The target was a DUF2141 domain-containing protein.

Target sequence: MKKITVSSINPFIGLLLIFFGSSIQAQELPVKVIGIRSLKGNIIINVFKDQTSYDDEKPFKQFKFDKKPMDKGTMTLKLALEPGTYGITLLDDENSNGKIDKNLIRIPKEGFGFSNFFMTKMKKPAFEDFKIDLKAHPVVEIKVKYM

Starting minibinder sequence: DDDEDDEDDENDPAAIAMLEYVSKMYLGGDLDNFPNLSPELKAAFKAFARRLLKEVEADIAETKAKGELSAEDEEDLRAWRYMRRKFRRVLRQ

Backbone model:
Amino acid sequence: MKKITVSSINPFIGLLLIFFGSSIQAQELPVKVIGIRSLKGNIIINVFKDQTSYDDEKPFKQFKFDKKPMDKGTMTLKLALEPGTYGITLLDDENSNGKIDKNLIRIPKEGFGFSNFFMTKMKKPAFEDFKIDLKAHPVVEIKVKYM
Amino acid sequence: DDDEDDEDDENDPAAIAMLEYVSKMYLGGDLDNFPNLSPELKAAFKAFARRLLKEVEADIAETKAKGELSAEDEEDLRAWRYMRRKFRRVLRQ
């Protein structure tokens, strides 16, 4: 086995292959959240990969954030996500420690948000409306809507 | 004039699904449970229902103002009219 022939070709080819392969890793996605109305409770983030999982309410990942870092209704979240297409939803769960009577409809209104999409109609957004491609749209913003 | 409070929409699966989504998202529950609520919770629930109704009526008016409606617009109008009828019924109780 000739070490010189393998060494001169494999280092460059190996580095290129490793370089292309290593580009597929989780990164911290900054998500700017605006319009949070209070410090009560927590922010829940659900990440979906497609319409089906979104319809089934089966998120690929879920994150929970304390609101203490919030400044004037704004905070930046960091989500560990691999490159890909995702739909991100936000729930402002203000009553996370509240007790709901089992005979009652849950009363606290909750804030909602969607990645790069603001809900203006009383209609469930489709996954297509708020999907993001991490390769194309590195800036992600969620504006919280309350009733 | 836009009072298509049409009972034909009572069985529209898309309209039922939209009402269930909106009720779950904003009210945390099902309109069918309203009669079982305490008087205090009925009053709180009605306050939310009035706000949701206002939003639904705005969506109806905005979409009708477009003039030429897509098939999606007409489906949305059927669902919103169904929701409007259901919320109005709750508010009369």

All structures and outcomes described here were predicted by a computational model, and none has been tested experimentally.

## Glutamine in place of Met18

Placing glutamine at binder position 18, in helix 2, had a positive predicted effect, and this mutant became the template for subsequent mutations. Methionine had rested against target Lys123. Glutamine kept that contact, reached target Lys124 and formed a hydrogen bond to its backbone. The gain probably came from this bond, which an amide is well suited to make.

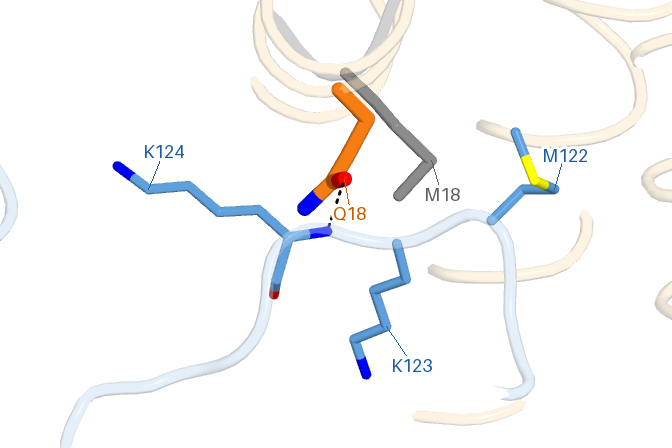
Glutamine in place of Met18 beside target Met122, Lys123 and Lys124, with the old side chain in gray, the new one in orange and target residues in blue. In every panel, a dashed line is a polar contact in that particular model; the text follows the consensus of the predictions, so the two can differ.

## Phenylalanine in place of Gln18

With phenylalanine at the same position, the predicted effect was strongly negative, so Gln18 was kept. The ring lay against target Met122, Lys123 and Lys124 but could not make the backbone hydrogen bond. The binder also shifted, and its Val22 and Tyr26 lost contact with target Met122, suggesting that the bulky ring disturbed the surrounding fit.

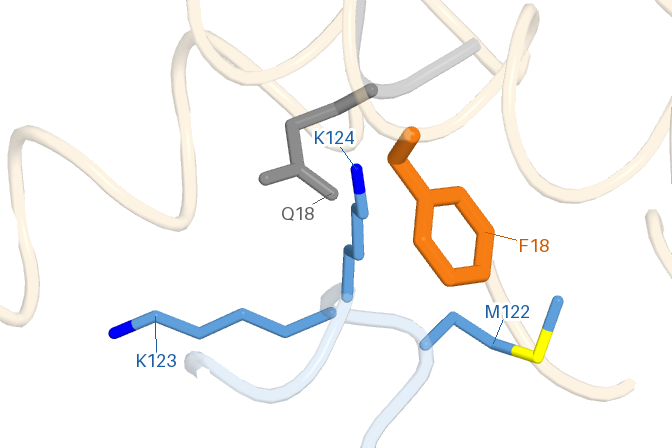
Phenylalanine in place of Gln18, with target Met122, Lys123 and Lys124.

## Glycine in place of Tyr26

Reducing Tyr26 of helix 2 to glycine was predicted to be neutral, and the template was unchanged. Tyrosine had covered target Phe112, Met119, Met122 and Met147, whereas glycine only grazed target Ile107, Pro108 and Lys109. The contacts did not explain why so much hydrophobic packing could be spared.

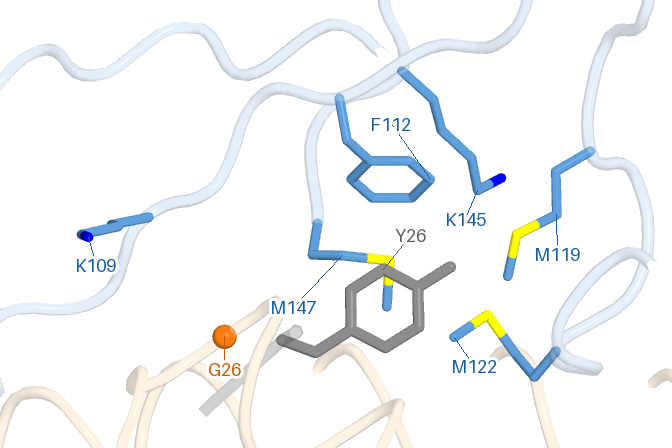
Glycine in place of Tyr26, with target residues including Phe112, Met119, Met122 and Met147.

## Tyrosine in place of Asp59

Tyrosine at position 59, in helix 4, had a strongly negative predicted effect and was not carried forward. Aspartate had lain against target Lys121 and hydrogen-bonded to the backbone of target Met122. Tyrosine touched both residues without making that bond. The binder moved, losing the salt bridge from its Glu62 to target Lys121 and the hydrogen bond from its Trp80 to target Met122. A large ring appeared to fit poorly within this polar network.

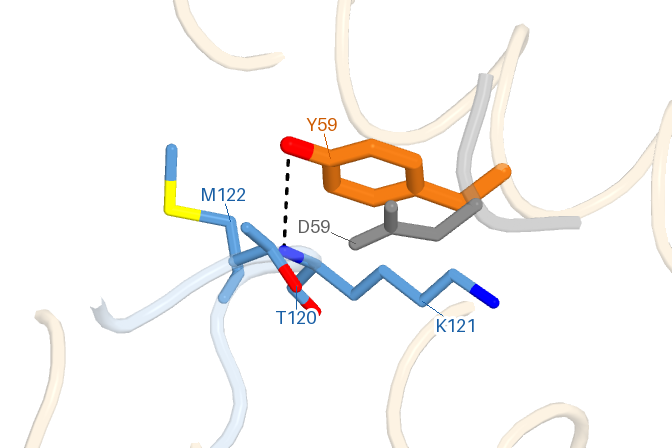
Tyrosine in place of Asp59, with target Thr120, Lys121 and Met122.

## Glycine in place of Glu72

Glycine at position 72, in helix 5, made no appreciable difference to the prediction, and the template kept glutamate. The mutation removed a salt bridge to target Lys123 and left no stable contact at this position. Binder Asp76 also paired with that lysine, which may have made Glu72 dispensable.

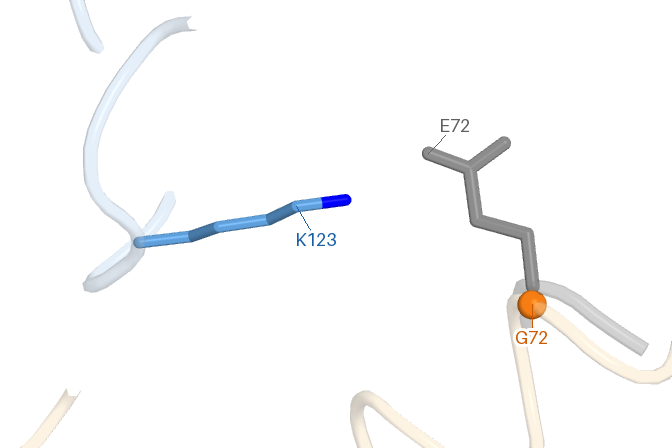
Glycine in place of Glu72, with target Lys123.

## Tryptophan in place of Tyr21

The predicted effect of tryptophan at position 21, in helix 2, was positive, and the template now carried both Gln18 and Trp21. Tyrosine had contacted target Lys124 and Pro125. The larger indole retained these partners and extended to target Met119 and Lys123. Its broad face probably covered more of the nonpolar surface offered by methionine, proline and the lysine carbon chains.

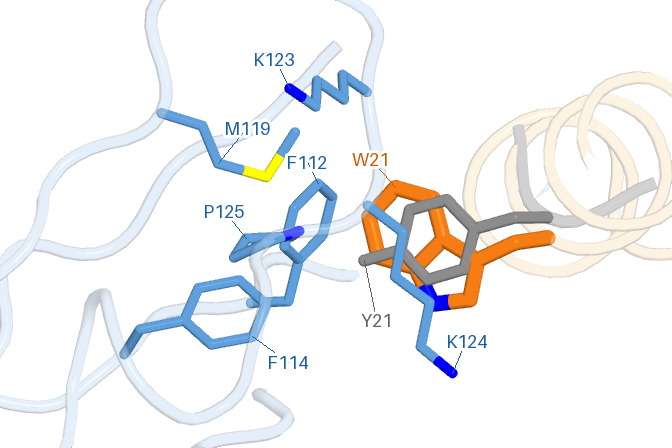
Tryptophan in place of Tyr21, with target residues including Met119, Lys123, Lys124 and Pro125.

## Glutamate in place of Trp21

Exchanging this tryptophan for glutamate gave a strongly negative predicted effect, and Trp21 stayed. Glutamate formed a salt bridge with target Lys124, but gave up target Met119, Lys123 and Pro125 and brought a like charge close to target Glu57. The new ion pair apparently could not offset the lost packing and the likely repulsion.

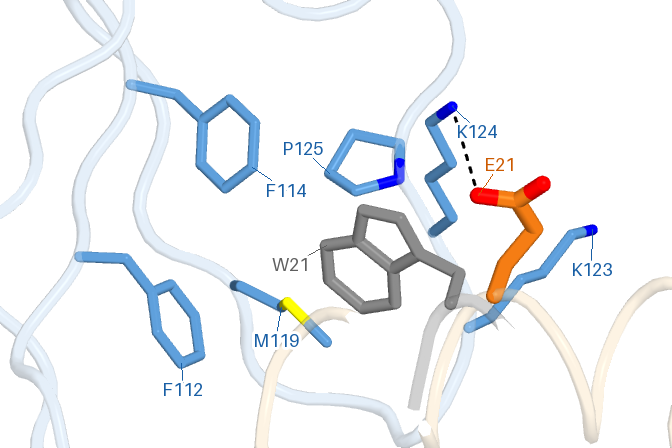
Glutamate in place of Trp21, with target residues including Met119, Lys123, Lys124 and Pro125.

## Aspartate in place of Gln18

Aspartate at position 18 was negative in its predicted effect and was set aside. It scarcely reached target Lys123 and Lys124, and glutamine's hydrogen bond to the Lys124 backbone disappeared. Although an acid might seem suited to neighbouring lysines, the length and amide group of glutamine seemed to matter more than charge.

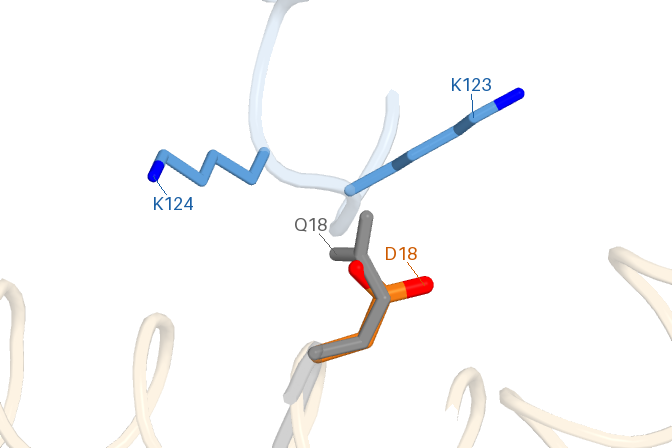
Aspartate in place of Gln18, with target Lys123 and Lys124.

## Arginine in place of Tyr26

Arginine at position 26 had a neutral predicted effect, leaving the template as it was. It stayed against target Phe112 but lost tyrosine's packing with target Met122, Lys145 and Met147, and placed a positive charge near that lysine. Gains elsewhere may have compensated: binder Asp59 formed a salt bridge with target Lys121, and binder Met83 and Phe87 met target Met122.

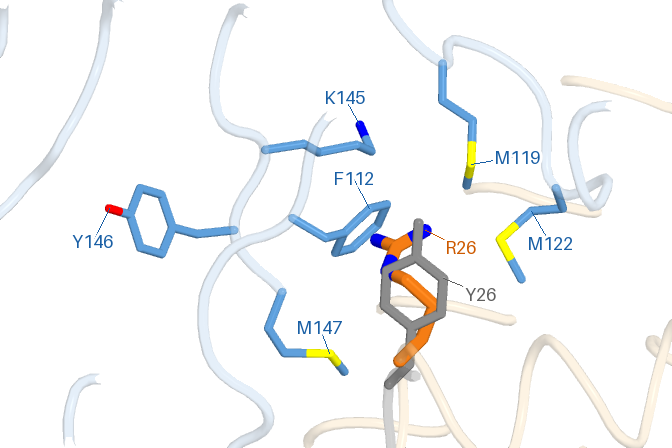
Arginine in place of Tyr26, with target residues including Phe112, Met122, Lys145 and Met147.

## Arginine in place of Lys24

The prediction was essentially unchanged by arginine at position 24, in helix 2, and lysine was retained. Both side chains formed a salt bridge with target Glu57, so either positive group appeared to serve.

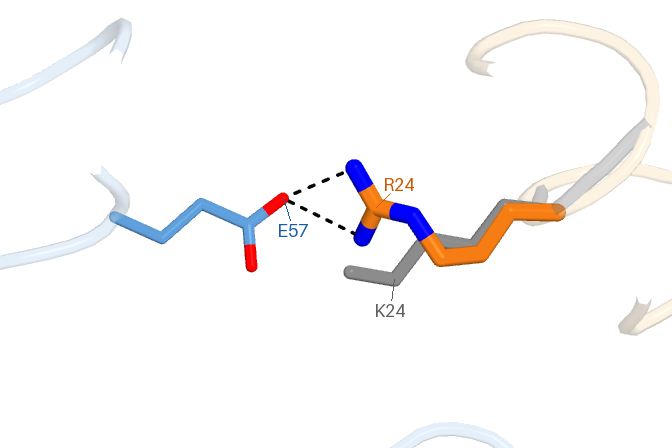
Arginine in place of Lys24, with target Glu57.

## Arginine in place of Leu37

Introducing arginine at position 37, in a binder loop, had a negative predicted effect, and the template kept leucine. Leucine had rested on target Ile105, whereas arginine found no lasting partner on the target. Binder Phe48 also parted from target Ile107. A charged side chain was probably a poor match for this hydrophobic stretch of target loop.

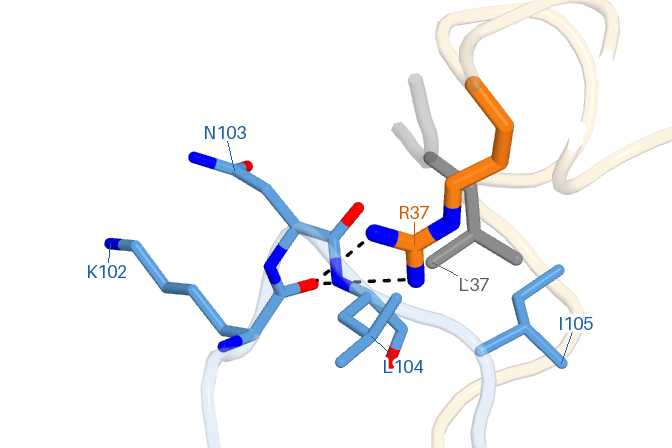
Arginine in place of Leu37, with target Lys102, Asn103, Leu104 and Ile105.

## Glutamine in place of Leu27

For glutamine at position 27, in helix 2, the predicted effect was neutral, and the mutation was not adopted. Leucine had only brushed target Ile105 and Arg106, and glutamine remained similarly peripheral. Neighbouring binder Tyr26 traded target Phe112, Met122 and Met147 for target Pro108, again suggesting that its exact contacts mattered little.

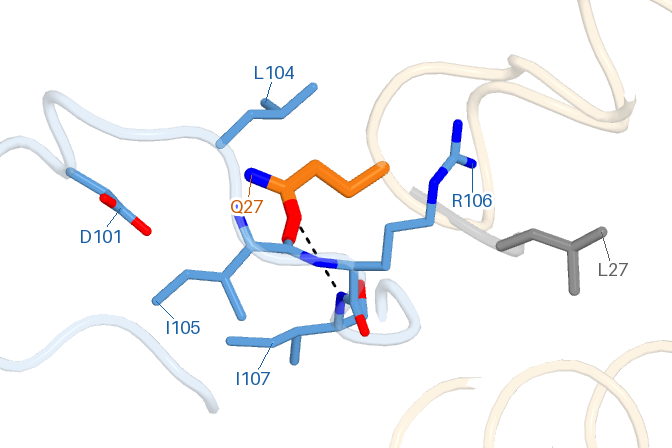
Glutamine in place of Leu27, with the old binder overlaid on the new pose near target Ile105, Arg106 and Ile107.

## Methionine in place of Phe48

Methionine at position 48, in helix 4, produced a positive predicted effect and joined Gln18 and Trp21 in the template. Phenylalanine had touched target Ile107 and Met147, while methionine kept only the latter. A flexible side chain may have been easier to accommodate, but the contacts alone did not account for the gain.

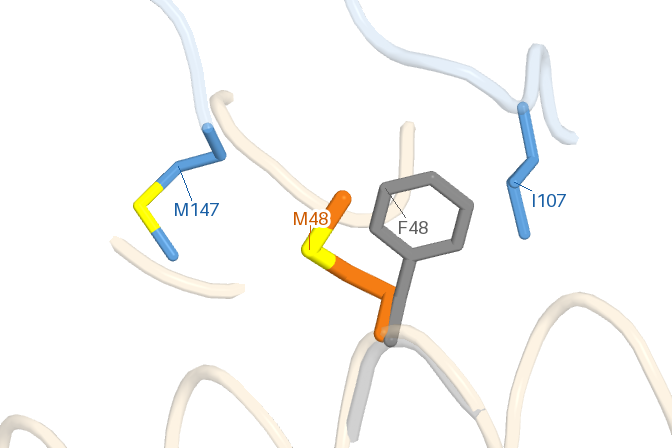
Methionine in place of Phe48, with target Ile107 and Met147.

## Isoleucine in place of Trp21

When isoleucine occupied position 21, the predicted effect was strongly negative, and the template was left unchanged. Contact with target Lys124 survived, but those with target Met119, Lys123 and Pro125 did not. Hydrophobicity alone seemed insufficient, presumably because a short, branched side chain could not span the surface covered by the indole.

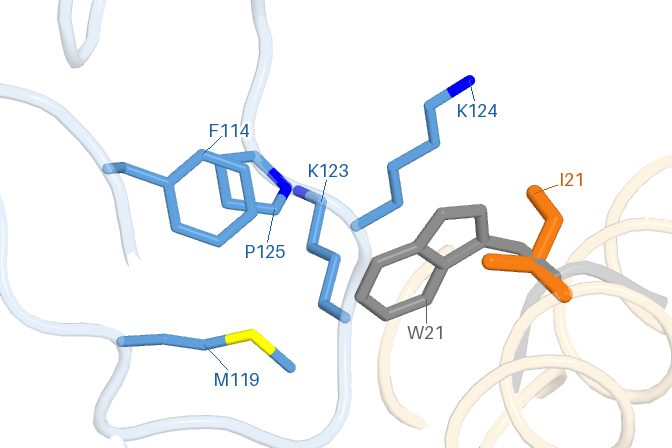
Isoleucine in place of Trp21, with target Phe114, Met119, Lys123, Lys124 and Pro125.

## Tyrosine in place of Asp59, with Met48

On the template containing Met48, tyrosine at position 59 had a negative predicted effect, so aspartate remained. As before, tyrosine lay against target Lys121 and Met122 without the backbone hydrogen bond, and binder Glu62 lost its salt bridge to that lysine. Binder Tyr26 and Glu55 also separated from target Met122. The recurring losses supported a role for Asp59 in anchoring this loop.

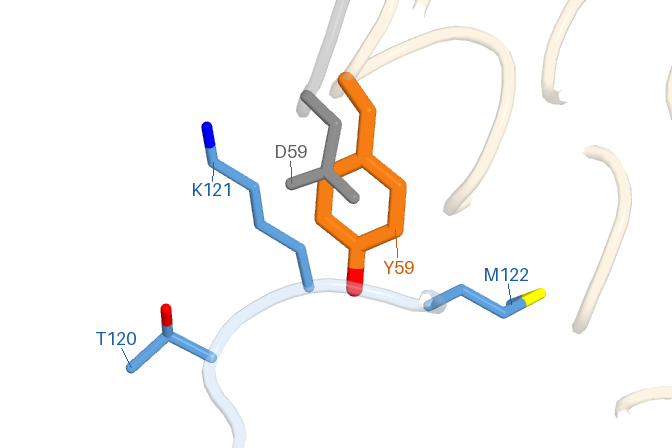
Tyrosine in place of Asp59, beside target Thr120, Lys121 and Met122.

## Histidine in place of Trp21

Histidine at position 21 had a large negative predicted effect and was discarded. Like isoleucine, it held on to target Lys124 while losing target Met119, Lys123 and Pro125. A small, polar aromatic ring thus appeared to be no substitute for the breadth of tryptophan.

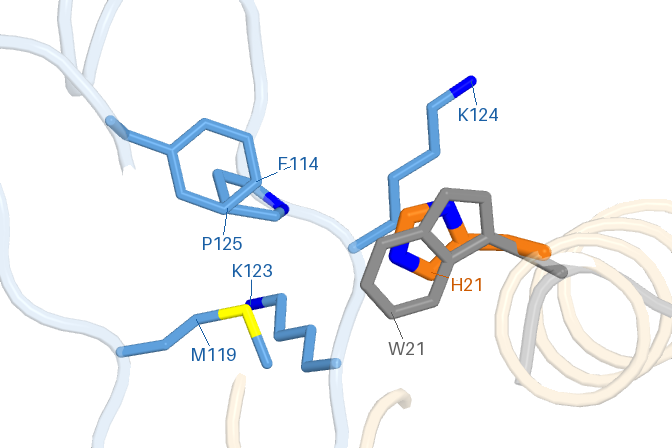
Histidine in place of Trp21, with target Phe114, Met119, Lys123, Lys124 and Pro125.

## Aspartate in place of Gln18, with Met48

With Met48 present, the predicted effect of aspartate at position 18 was again negative, and glutamine was preserved. The shorter side chain made only glancing contact with target Lys123 and Lys124 and lacked the backbone hydrogen bond. New packing between binder Trp80 and target Met122 evidently did not make up the difference.

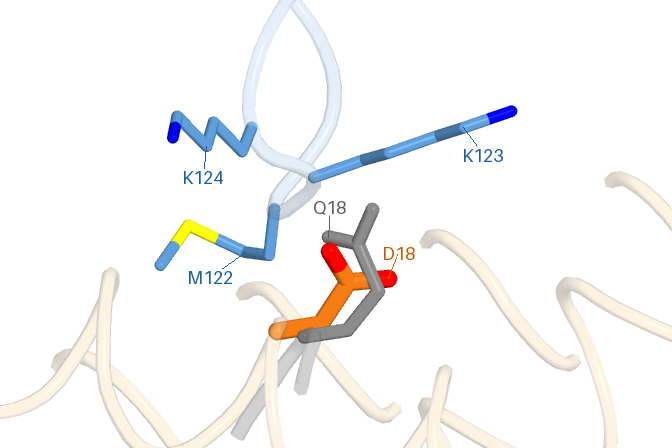
Aspartate in place of Gln18, beside target Met122, Lys123 and Lys124.

## Arginine in place of Lys24, with Met48

Arginine at position 24 was also predicted to be neutral on this template and was not taken up. It preserved lysine's salt bridge to target Glu57. Binder Gln18 no longer packed against target Lys124, at no apparent cost.

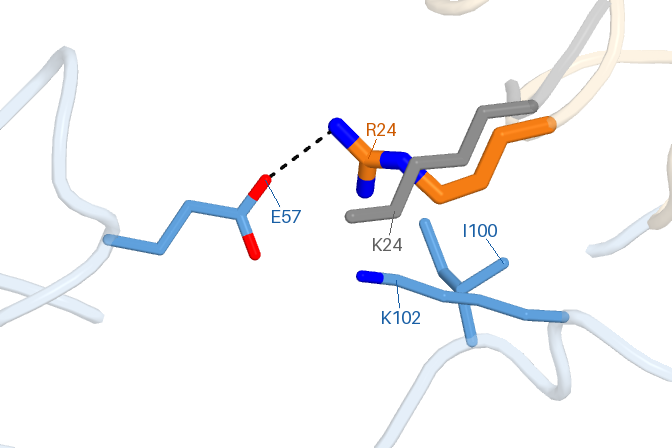
Arginine in place of Lys24, with target Glu57, Ile100 and Lys102.

## What the predictions favored

The best design overall carried glutamine in place of Met18, tryptophan in place of Tyr21 and methionine in place of Phe48. Their combined predicted effect relative to the starting design was strongly positive, and the interface was modelled with confidence.

Final sequence: DDDEDDEDDENDPAAIAQLEWVSKMYLGGDLDNFPNLSPELKAAFKAMARRLLKEVEADIAETKAKGELSAEDEEDLRAWRYMRRKFRRVLRQ

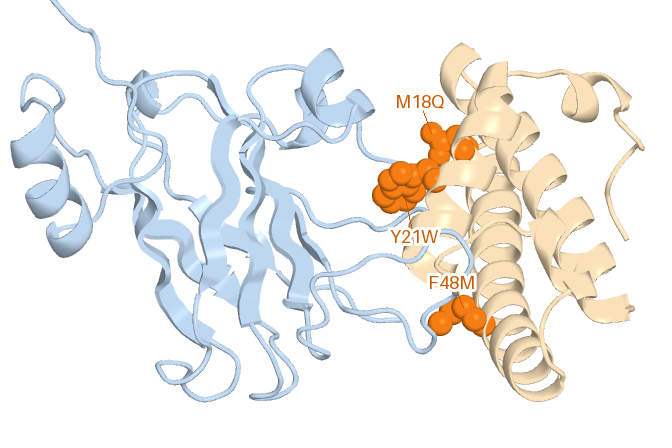
The final complex, with the target in pale blue, the binder in pale orange and the side chains that differ from the starting design as orange spheres.

The predictions favored a binder fitted closely to the target loop from Met119 to Pro125. Binder position 21 called for a broad aromatic side chain, with tryptophan the best of those tried. Glutamine at position 18 and aspartate at position 59 were preferred, probably for their hydrogen bonds to the loop's backbone. Elsewhere, the predictions favored hydrophobic leucine at position 37, against target Ile105, and flexible methionine at position 48, against target Met147.

Other binder positions were more permissive: position 24 accepted lysine or arginine opposite target Glu57, and positions 26, 27 and 72 tolerated the mutations tried. The predictions argued against smaller side chains at position 21, bulky rings at positions 18 and 59, and arginine at position 37. They also disfavored acids at positions 18 and 21, where matching the charge of the target's lysines appeared to be worth less than close packing and backbone hydrogen bonding.